The starting design was a 124-residue nanobody (VHH) modelled against a helix-turn-helix protein from Actinomycetospora.

Target sequence: MGRSETTETVRRNRELQRRFYGEPLGDRLRRLLGALDVSQAALAAALGVSSPMLSQLMSGRRVKIGTPAVYGRLVLLEQAVPRSALHDPAAVERLLAAVRAAEPRAPTSTSTTTQGSYDLLRTVAGPDELARAADTLDRGFPSLAGILRQAASLEAPEPGR

Starting nanobody: EVQLVESGGGLVQPGGSLRLSCAASRFPDDIFFMYWVRQAPGKGLEWVSEIFTLANLTKYPDSVKGRFTISRDNAKNTLYLQMNSLRPEDTAVYYCAAATLSGAGSSFGRFAYRGQGTLVTVSS

Modelled complex:
């Protein structure tokens, strides 16, 4: 790196990635590359991004995955790795193709299951407690904090409406 | 060991509809794909529906696309095939099958489990 501004920008971006995704995306992506034993180009194709875009996400030059489907595909791959012995390259290719074709559901407002999860949280803690917990989690777990805030703001079911 | 049991086959006129069911005793965590496949008289097995279990992503060959729909009921461990606008060439024994990512051989050795089949006859 030739400039201290670029190094500081990447350092700040990786910290933002930690807040958004729980850890820097480069760490998650390199772990997948190792487990799948595929090229960076093959992983980029499976996620539906260009290789330069994937490289920028891995280095921290780009903070966010801009498309919910791309992030969903990342999560699908992470779910599949511990559930399968990925010894066979044909099996890996089959997984990558299936994941690329998937359009994982973006977090839409409520499904019945999502609503039930918020209701469960409300049985464990009151709205004020959930909001305070969310504030505590903001720095490291912004997605989880968002879930807690949504549960904290959940209105009671309308009786008769 | 997983058991797959198909039902819902029968005789139907062209243009009619049938819904096949596949009851599974359980779904092991390493089953990534479930299928409906069929075997017409004197022919080999033909894939007619696929579901990628992690994302419920469905695929169909052109021969049935728009007419057949695969779905799952996770609470009942049941896979369905809704068949509409049936044609005489859809006459076949239909099998429910499940596959891992690995361990399958070529062709139909890819299925970890397959049921006994249910006969669908489309005839006037």
């Amino acid at each position: 790196m030739g400039r201290s501004e670029t190094t500081e920008t990447v350092r700040r971006n990786r910290e933002l990635q930690r807040r958004f995704y729980g850890e820097p995306l480069g760490d998650r992506l390199r772990r997948l590359l190792g487990a799948l034993d595929v090229s960076q180009a093959a992983l980029a194709a499976a996620l539906g991004v260009s290789s330069p875009m994937l490289s920028q996400l891995m280095s921290g030059r780009r903070v966010k995955i801009g498309t919910p489907a791309v992030y969903g595909r990342l999560v699908l791959l992470e779910q599949a790795v511990p559930r399968s012995a990925l010894h066979d390259p044909a099996a890996v290719e089959r997984l990558l193709a299936a994941v690329r074709a998937a359009e994982p559901r973006a977090p839409t407002s409520t499904s019945t299951t999502t609503q039930g999860s918020y209701d469960l949280l409300r049985t464990v803690a009151g709205p004020d407690e959930l909001a305070r917990a969310a504030d505590t989690l903001d720095r490291g777990f912004p997605s989880l904090a968002g879930i807690l805030r949504q549960a904290a703001s959940l209105e009671a079911p309308e009786p008769g409406r | 060991e997983v058991q797959l049991v198909e039902s819902g086959g029968g005789l139907v006129q062209p243009g009619g509809s049938l819904r096949l069911s596949c009851a599974a005793s359980r779904f092991p965590d390493d089953i990534f794909f479930m299928y409906w496949v069929r075997q017409a008289p004197g022919k080999g097995l033909e894939w007619v529906s696929e579901i990628f279990t992690l994302a419920n992503l469905t695929k169909y060959p052109d021969s049935v696309k728009g007419r057949f729909t695969i779905s799952r009921d996770n609470a009942k461990n049941t896979l369905y095939l809704q068949m509409n606008s049936l044609r005489p060439e859809d006459t076949a024994v239909y099998y429910c099958a499940a596959a891992t990512l690995s361990g399958a051989g070529s062709s139909f050795g890819r299925f970890a489990y397959r049921g006994q089949g249910t006969l669908v006859t489309v005839s006037s």

Residues are numbered sequentially along each chain, not by an antibody scheme. All structures and binding changes were predicted computationally, and none was confirmed by measurement.

In CDR1, F32 lay against target A80, R83, S84 and L95, and F33 against R94 and A98. In CDR2, F52 covered target A98 and V99, L54 met A80, A55 met L76, and L57 reached A101 and A102. In CDR3, L101 rested on target A91 and L95 and made a backbone hydrogen bond to R94.

## Round 1: F33→Y

F33→Y added a hydroxyl to the CDR1 ring lying against target R94 and A98. The variant was predicted to lose affinity relative to the starting design. It could not be placed reliably, possibly because the hydroxyl was poorly accommodated on a nonpolar patch.

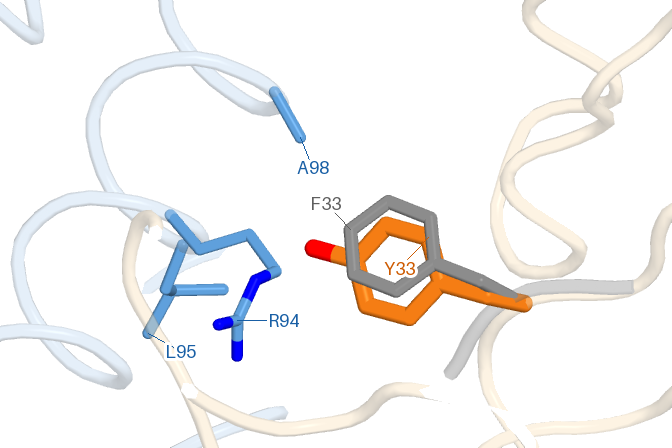
F33→Y overlaid on the earlier pose, with the old side chain gray, the new one orange, and target R94, L95 and A98 blue. Each close-up shows one of several predicted models, with close polar atoms joined by dashes; the description keeps to bonds found in a majority of the models.

## Round 2: L57→S

L57→S put a small polar residue in place of the CDR2 leucine touching target A101 and A102. The computed outcome was an improvement, and the variant became the current lead. Serine only grazed target A102, while binder E50 gained a salt bridge to target R94. Removing bulk may have let the interface settle differently.

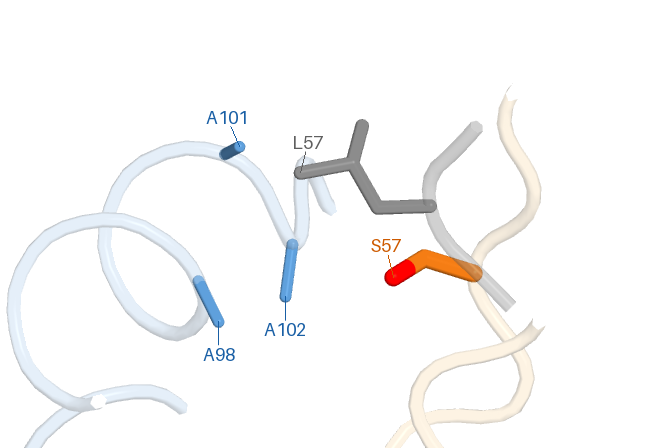
L57→S beside target A98, A101 and A102.

## Round 3: G105→F

G105→F placed a ring on a CDR3 glycine that skimmed target A90 and R94. In the predictions, this mutant looked like a large step backward. No dependable pose emerged, suggesting that the loop needed glycine's small size or flexibility.

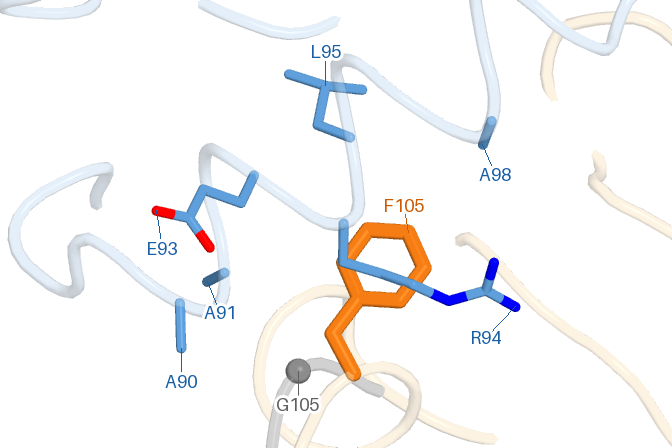
G105→F overlaid on the earlier pose, with target A90, A91, E93, R94, L95 and A98.

## Round 4: L54→S

The binder was altered by L54→S, at the CDR2 contact with target A80. Its predicted grip was thereby greatly loosened. The pose became uncertain, probably because serine could not replace leucine's hydrophobic cover of the target helix.

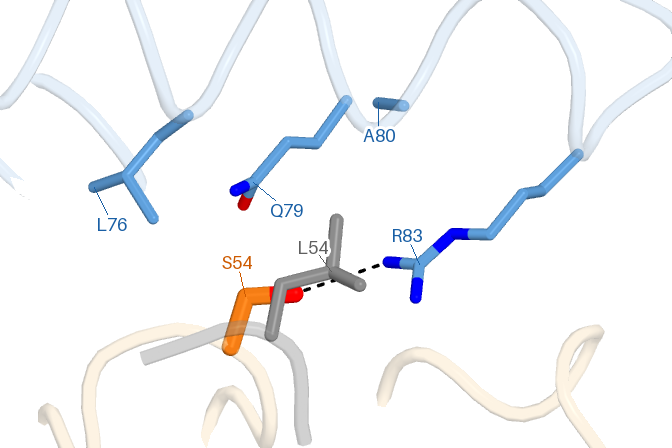
L54→S beside target L76, Q79, A80 and R83.

## Round 5: F32→L

F32→L replaced the CDR1 ring that contacted target A80, R83 and S84 in the current lead. It appeared beneficial to modelled binding and was carried forward. L32 retained only target R83, binder L54 gained target Q79, and the salt bridge from binder E50 disappeared. A smaller hydrophobe may have fitted better where the target helix gave way to a loop.

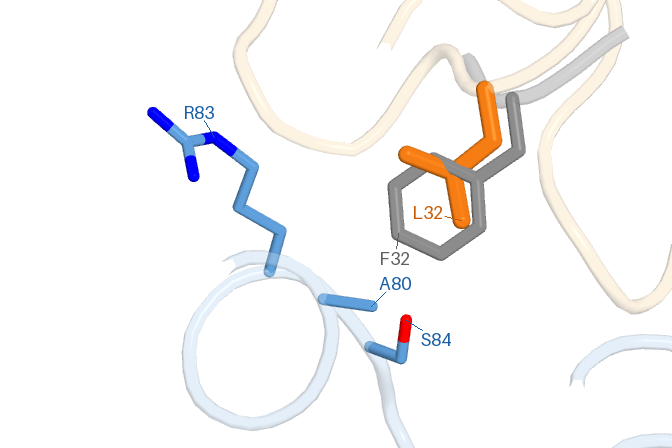
F32→L beside target A80, R83 and S84.

## Round 6: F52→Y and F108→E

F52→Y added a hydroxyl to the CDR2 ring over target A98 and V99, while F108→E charged a CDR3 position with no stable target contact. Predicted recognition was far poorer than in the current lead, and no reliable pose was found. A buried hydroxyl or a disturbed CDR3 could have been responsible, but the mutations were not separated.

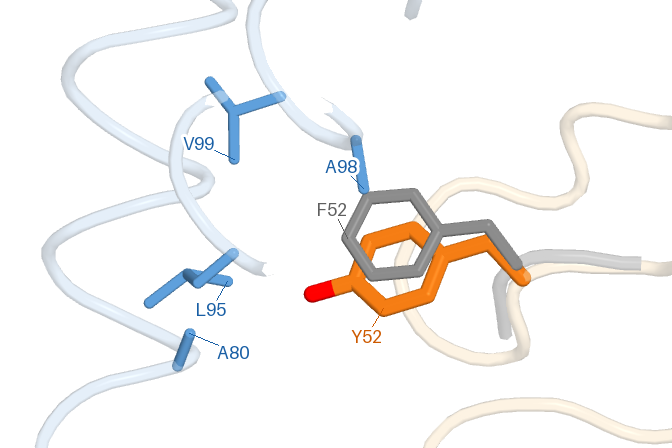
F52→Y overlaid on the earlier pose, with target A80, L95, A98 and V99.

## Round 7: G109→E and R110→N

G109→E and R110→N changed adjacent CDR3 residues, neither in sustained contact with the target. The variant was predicted to gain substantial affinity and became the current lead. Neither new residue engaged the target, although binder F52 now reached target L95. The contacts did little to explain so large a gain. The pair may have reshaped the loop, or its more negative charge may have suited an arginine-bearing site.

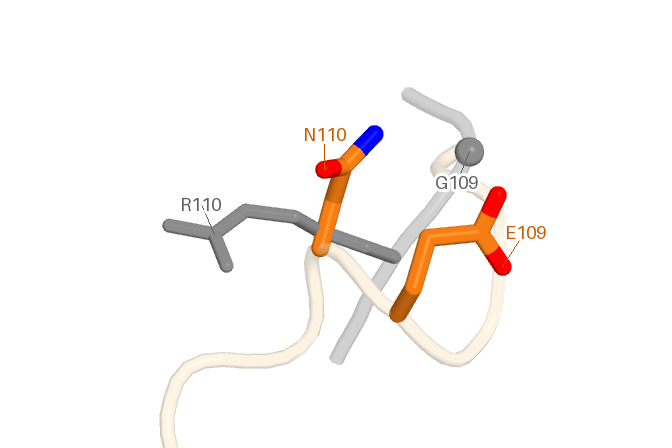
G109→E and R110→N, with the old binder overlaid on the new pose and no target residue near enough to draw.

## Round 8: A55→F

A55→F enlarged the CDR2 alanine facing target L76. The computed outcome for engagement was a heavy loss. The variant had no trustworthy pose, consistent with a space that admitted a methyl group but not a ring.

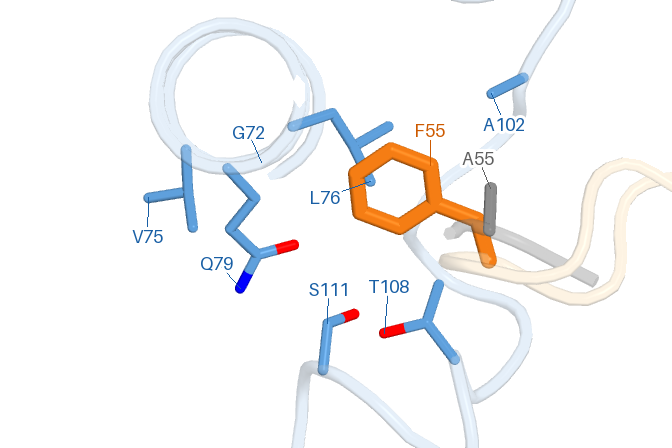
A55→F overlaid on the earlier pose, with target residues including V75, L76, Q79 and A102.

## Round 9: D30→Y and T53→Y

D30→Y replaced a CDR1 residue brushing target R83, and T53→Y a CDR2 residue without lasting target contact. As modelled, the mutant looked like a major step backward. Neither tyrosine added contacts, and the pose shifted. Binder Y35 gained a hydrogen bond and E50 a salt bridge to target R94, but binder L101 lost its backbone bond to that arginine, and binder S57 its packing against target A102. The new polar contacts apparently could not compensate for the displacement.

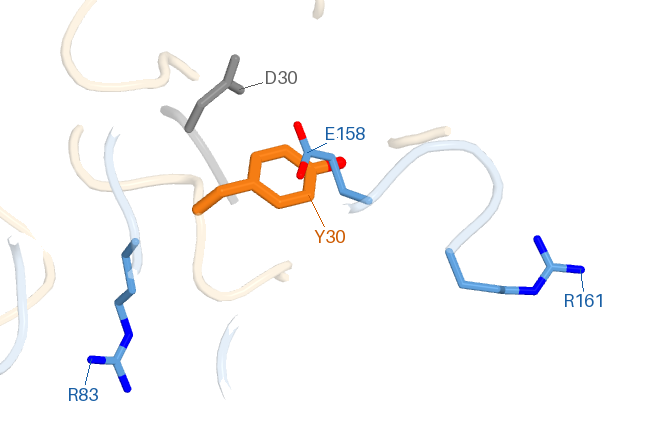
D30→Y with target R83, E158 and R161.

## Round 10: D29→Y and T53→M

The binder was altered by D29→Y, at a CDR1 position grazing target R83, and by T53→M, which lacked a steady target partner. Its predicted grip was loosened considerably. Y29 lay against target P82 and R83 and hydrogen-bonded to the P82 backbone, while M53 found no partner. However, the pose moved, parting binder F52 from target L95 and binder S57 from target A102. Together with round 9, this suggested that bulk at position 53 unsettled CDR2, although that position was never changed alone.

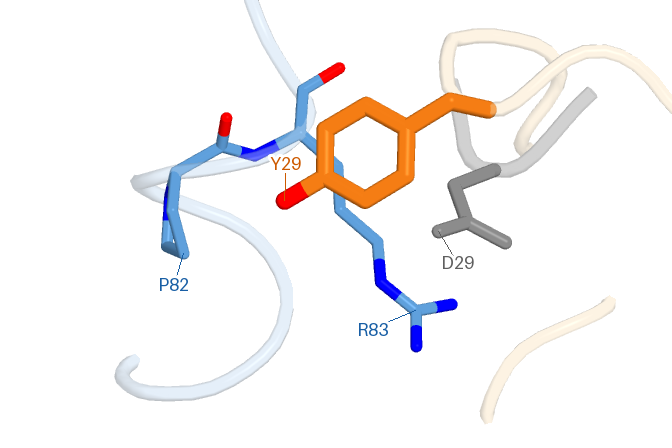
D29→Y beside target P82 and R83.

## Round 11: L101→Y

L101→Y replaced the CDR3 leucine nestled among target S84, A91, R94 and L95, with its backbone bond to R94. The mutation appeared severely detrimental to computed binding. No credible pose remained, probably because tyrosine was too large or too polar for this recess.

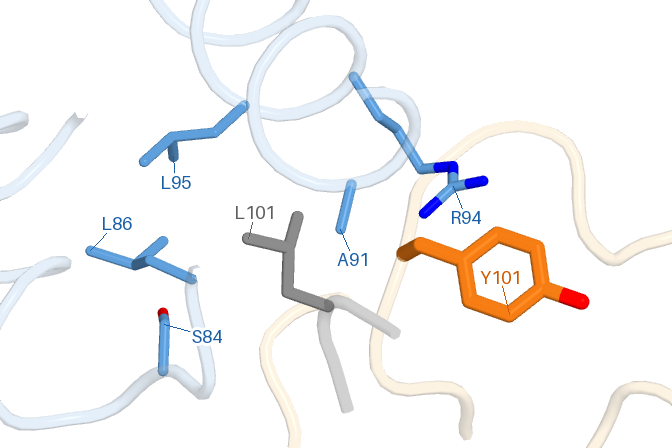
L101→Y overlaid on the earlier pose, with target S84, L86, A91, R94 and L95.

## Round 12: A104→Q

A104→Q lengthened a CDR3 residue in faint contact with target R94. Predicted recognition was much poorer than in the current lead. Q104 merely brushed target D88 in a shifted pose, and binder L101 lost both its contact with target A91 and its backbone bond to R94. The longer side chain may have dislodged this nearby anchor.

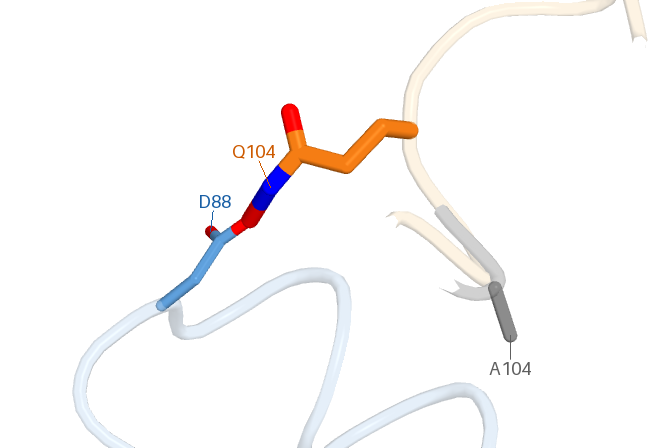
A104→Q near target D88, with the old binder overlaid on the new pose.

## Round 13: L32→D and G105→D

L32→D and G105→D introduced acids where CDR1 rested on target R83 and CDR3 skimmed target R94. The variant was predicted to lose much of its affinity and could not be positioned with confidence. Any attraction to the arginines presumably failed to offset the loss of leucine's packing, glycine's flexibility, or both.

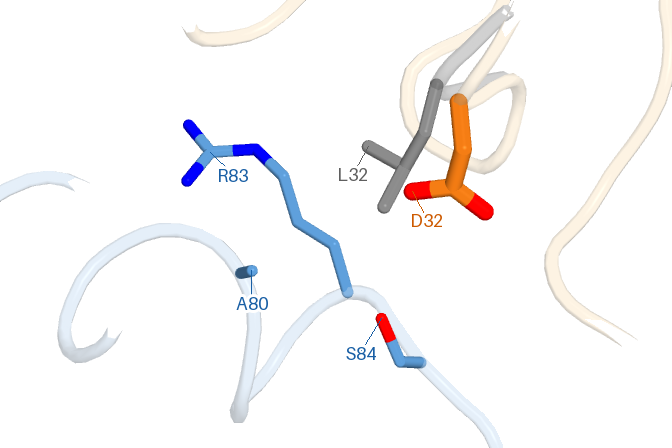
L32→D overlaid on the earlier pose, with target A80, R83 and S84.

## Round 14: D30→Y and N56→L

D30→Y in CDR1 and N56→L in CDR2 changed residues lightly touching target R83 and S109, respectively. The computed outcome was a loss. Y30 still only grazed target R83, and L56 had no stable partner. Binder D29 gained a salt bridge to target R83, but binder F33 lost its packing against target R94, which may have mattered more.

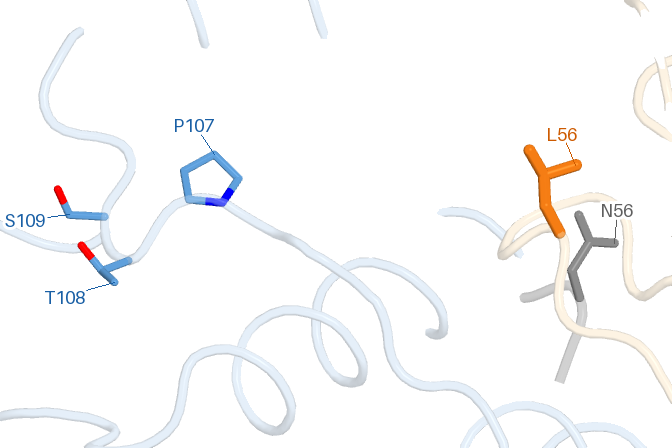
N56→L near target P107, T108 and S109.

## Round 15: D29→Q and G105→W

D29→Q in CDR1 and G105→W in CDR3 altered marginal contacts with target R83 and R94, respectively. In the predictions, the mutant looked like a large setback. Q29 remained marginal and W105 lay against target R94, but binder S57 came off target A102 and binder L101 off target L95. Every variant replacing G105 fared much worse, suggesting a need for glycine, although only round 3 isolated the position.

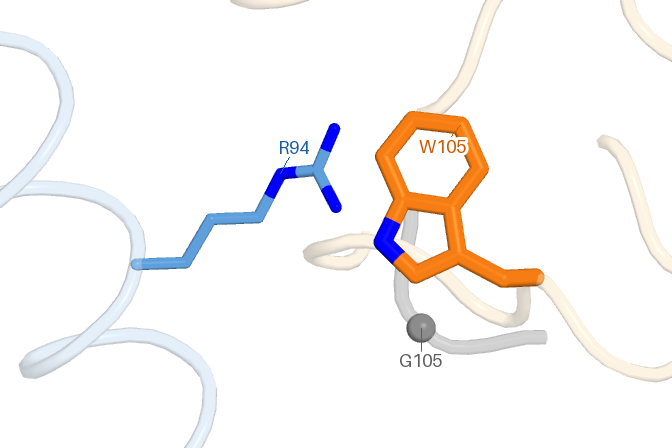
G105→W beside target R94, with the old binder overlaid on the new pose.

## The best design and what the target favored

The best design was that of round 7, carrying F32→L, L57→S, G109→E and R110→N. It was predicted to bind far better than the starting design, and its interface was modelled with confidence.

Final nanobody: EVQLVESGGGLVQPGGSLRLSCAASRFPDDILFMYWVRQAPGKGLEWVSEIFTLANSTKYPDSVKGRFTISRDNAKNTLYLQMNSLRPEDTAVYYCAAATLSGAGSSFENFAYRGQGTLVTVSS

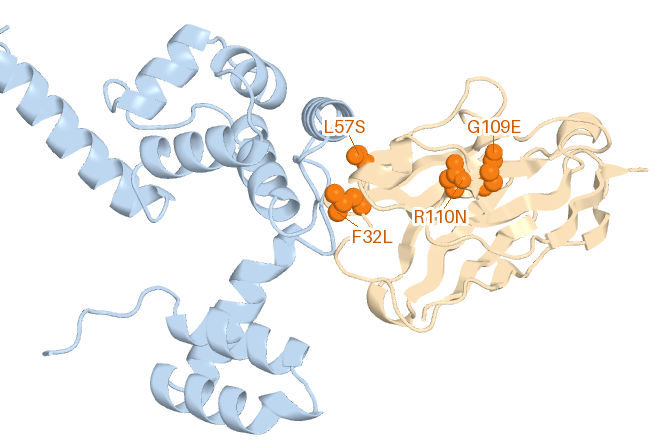
The final complex, with the target pale blue, the binder pale orange, and side chains differing from the start as orange spheres.

The predictions favored closely fitting hydrophobic side chains on the target's helices. Binder F33 covered target R94 and A98, binder F52 covered L95, A98 and V99, binder L54 met Q79 and A80, and the small binder A55 faced L76. Binder L101 anchored CDR3 among target S84, A91, R94 and L95, with a backbone hydrogen bond to R94.

Against the target's loops, smaller residues were preferred: leucine at binder position 32, beside target R83, and serine at 57, beside target A102. Binder E109 and N110 were favored as a pair despite making no steady contact.

The predictions argued against tyrosine at binder positions 33 and 101, serine at 54, and added bulk at 55, 104 and 105. Paired mutations raised less certain cautions about aspartate at 32, tyrosine at 52 and large residues at 53. New peripheral contacts did not improve predicted binding when the central packing or the L101 backbone bond was lost alongside them.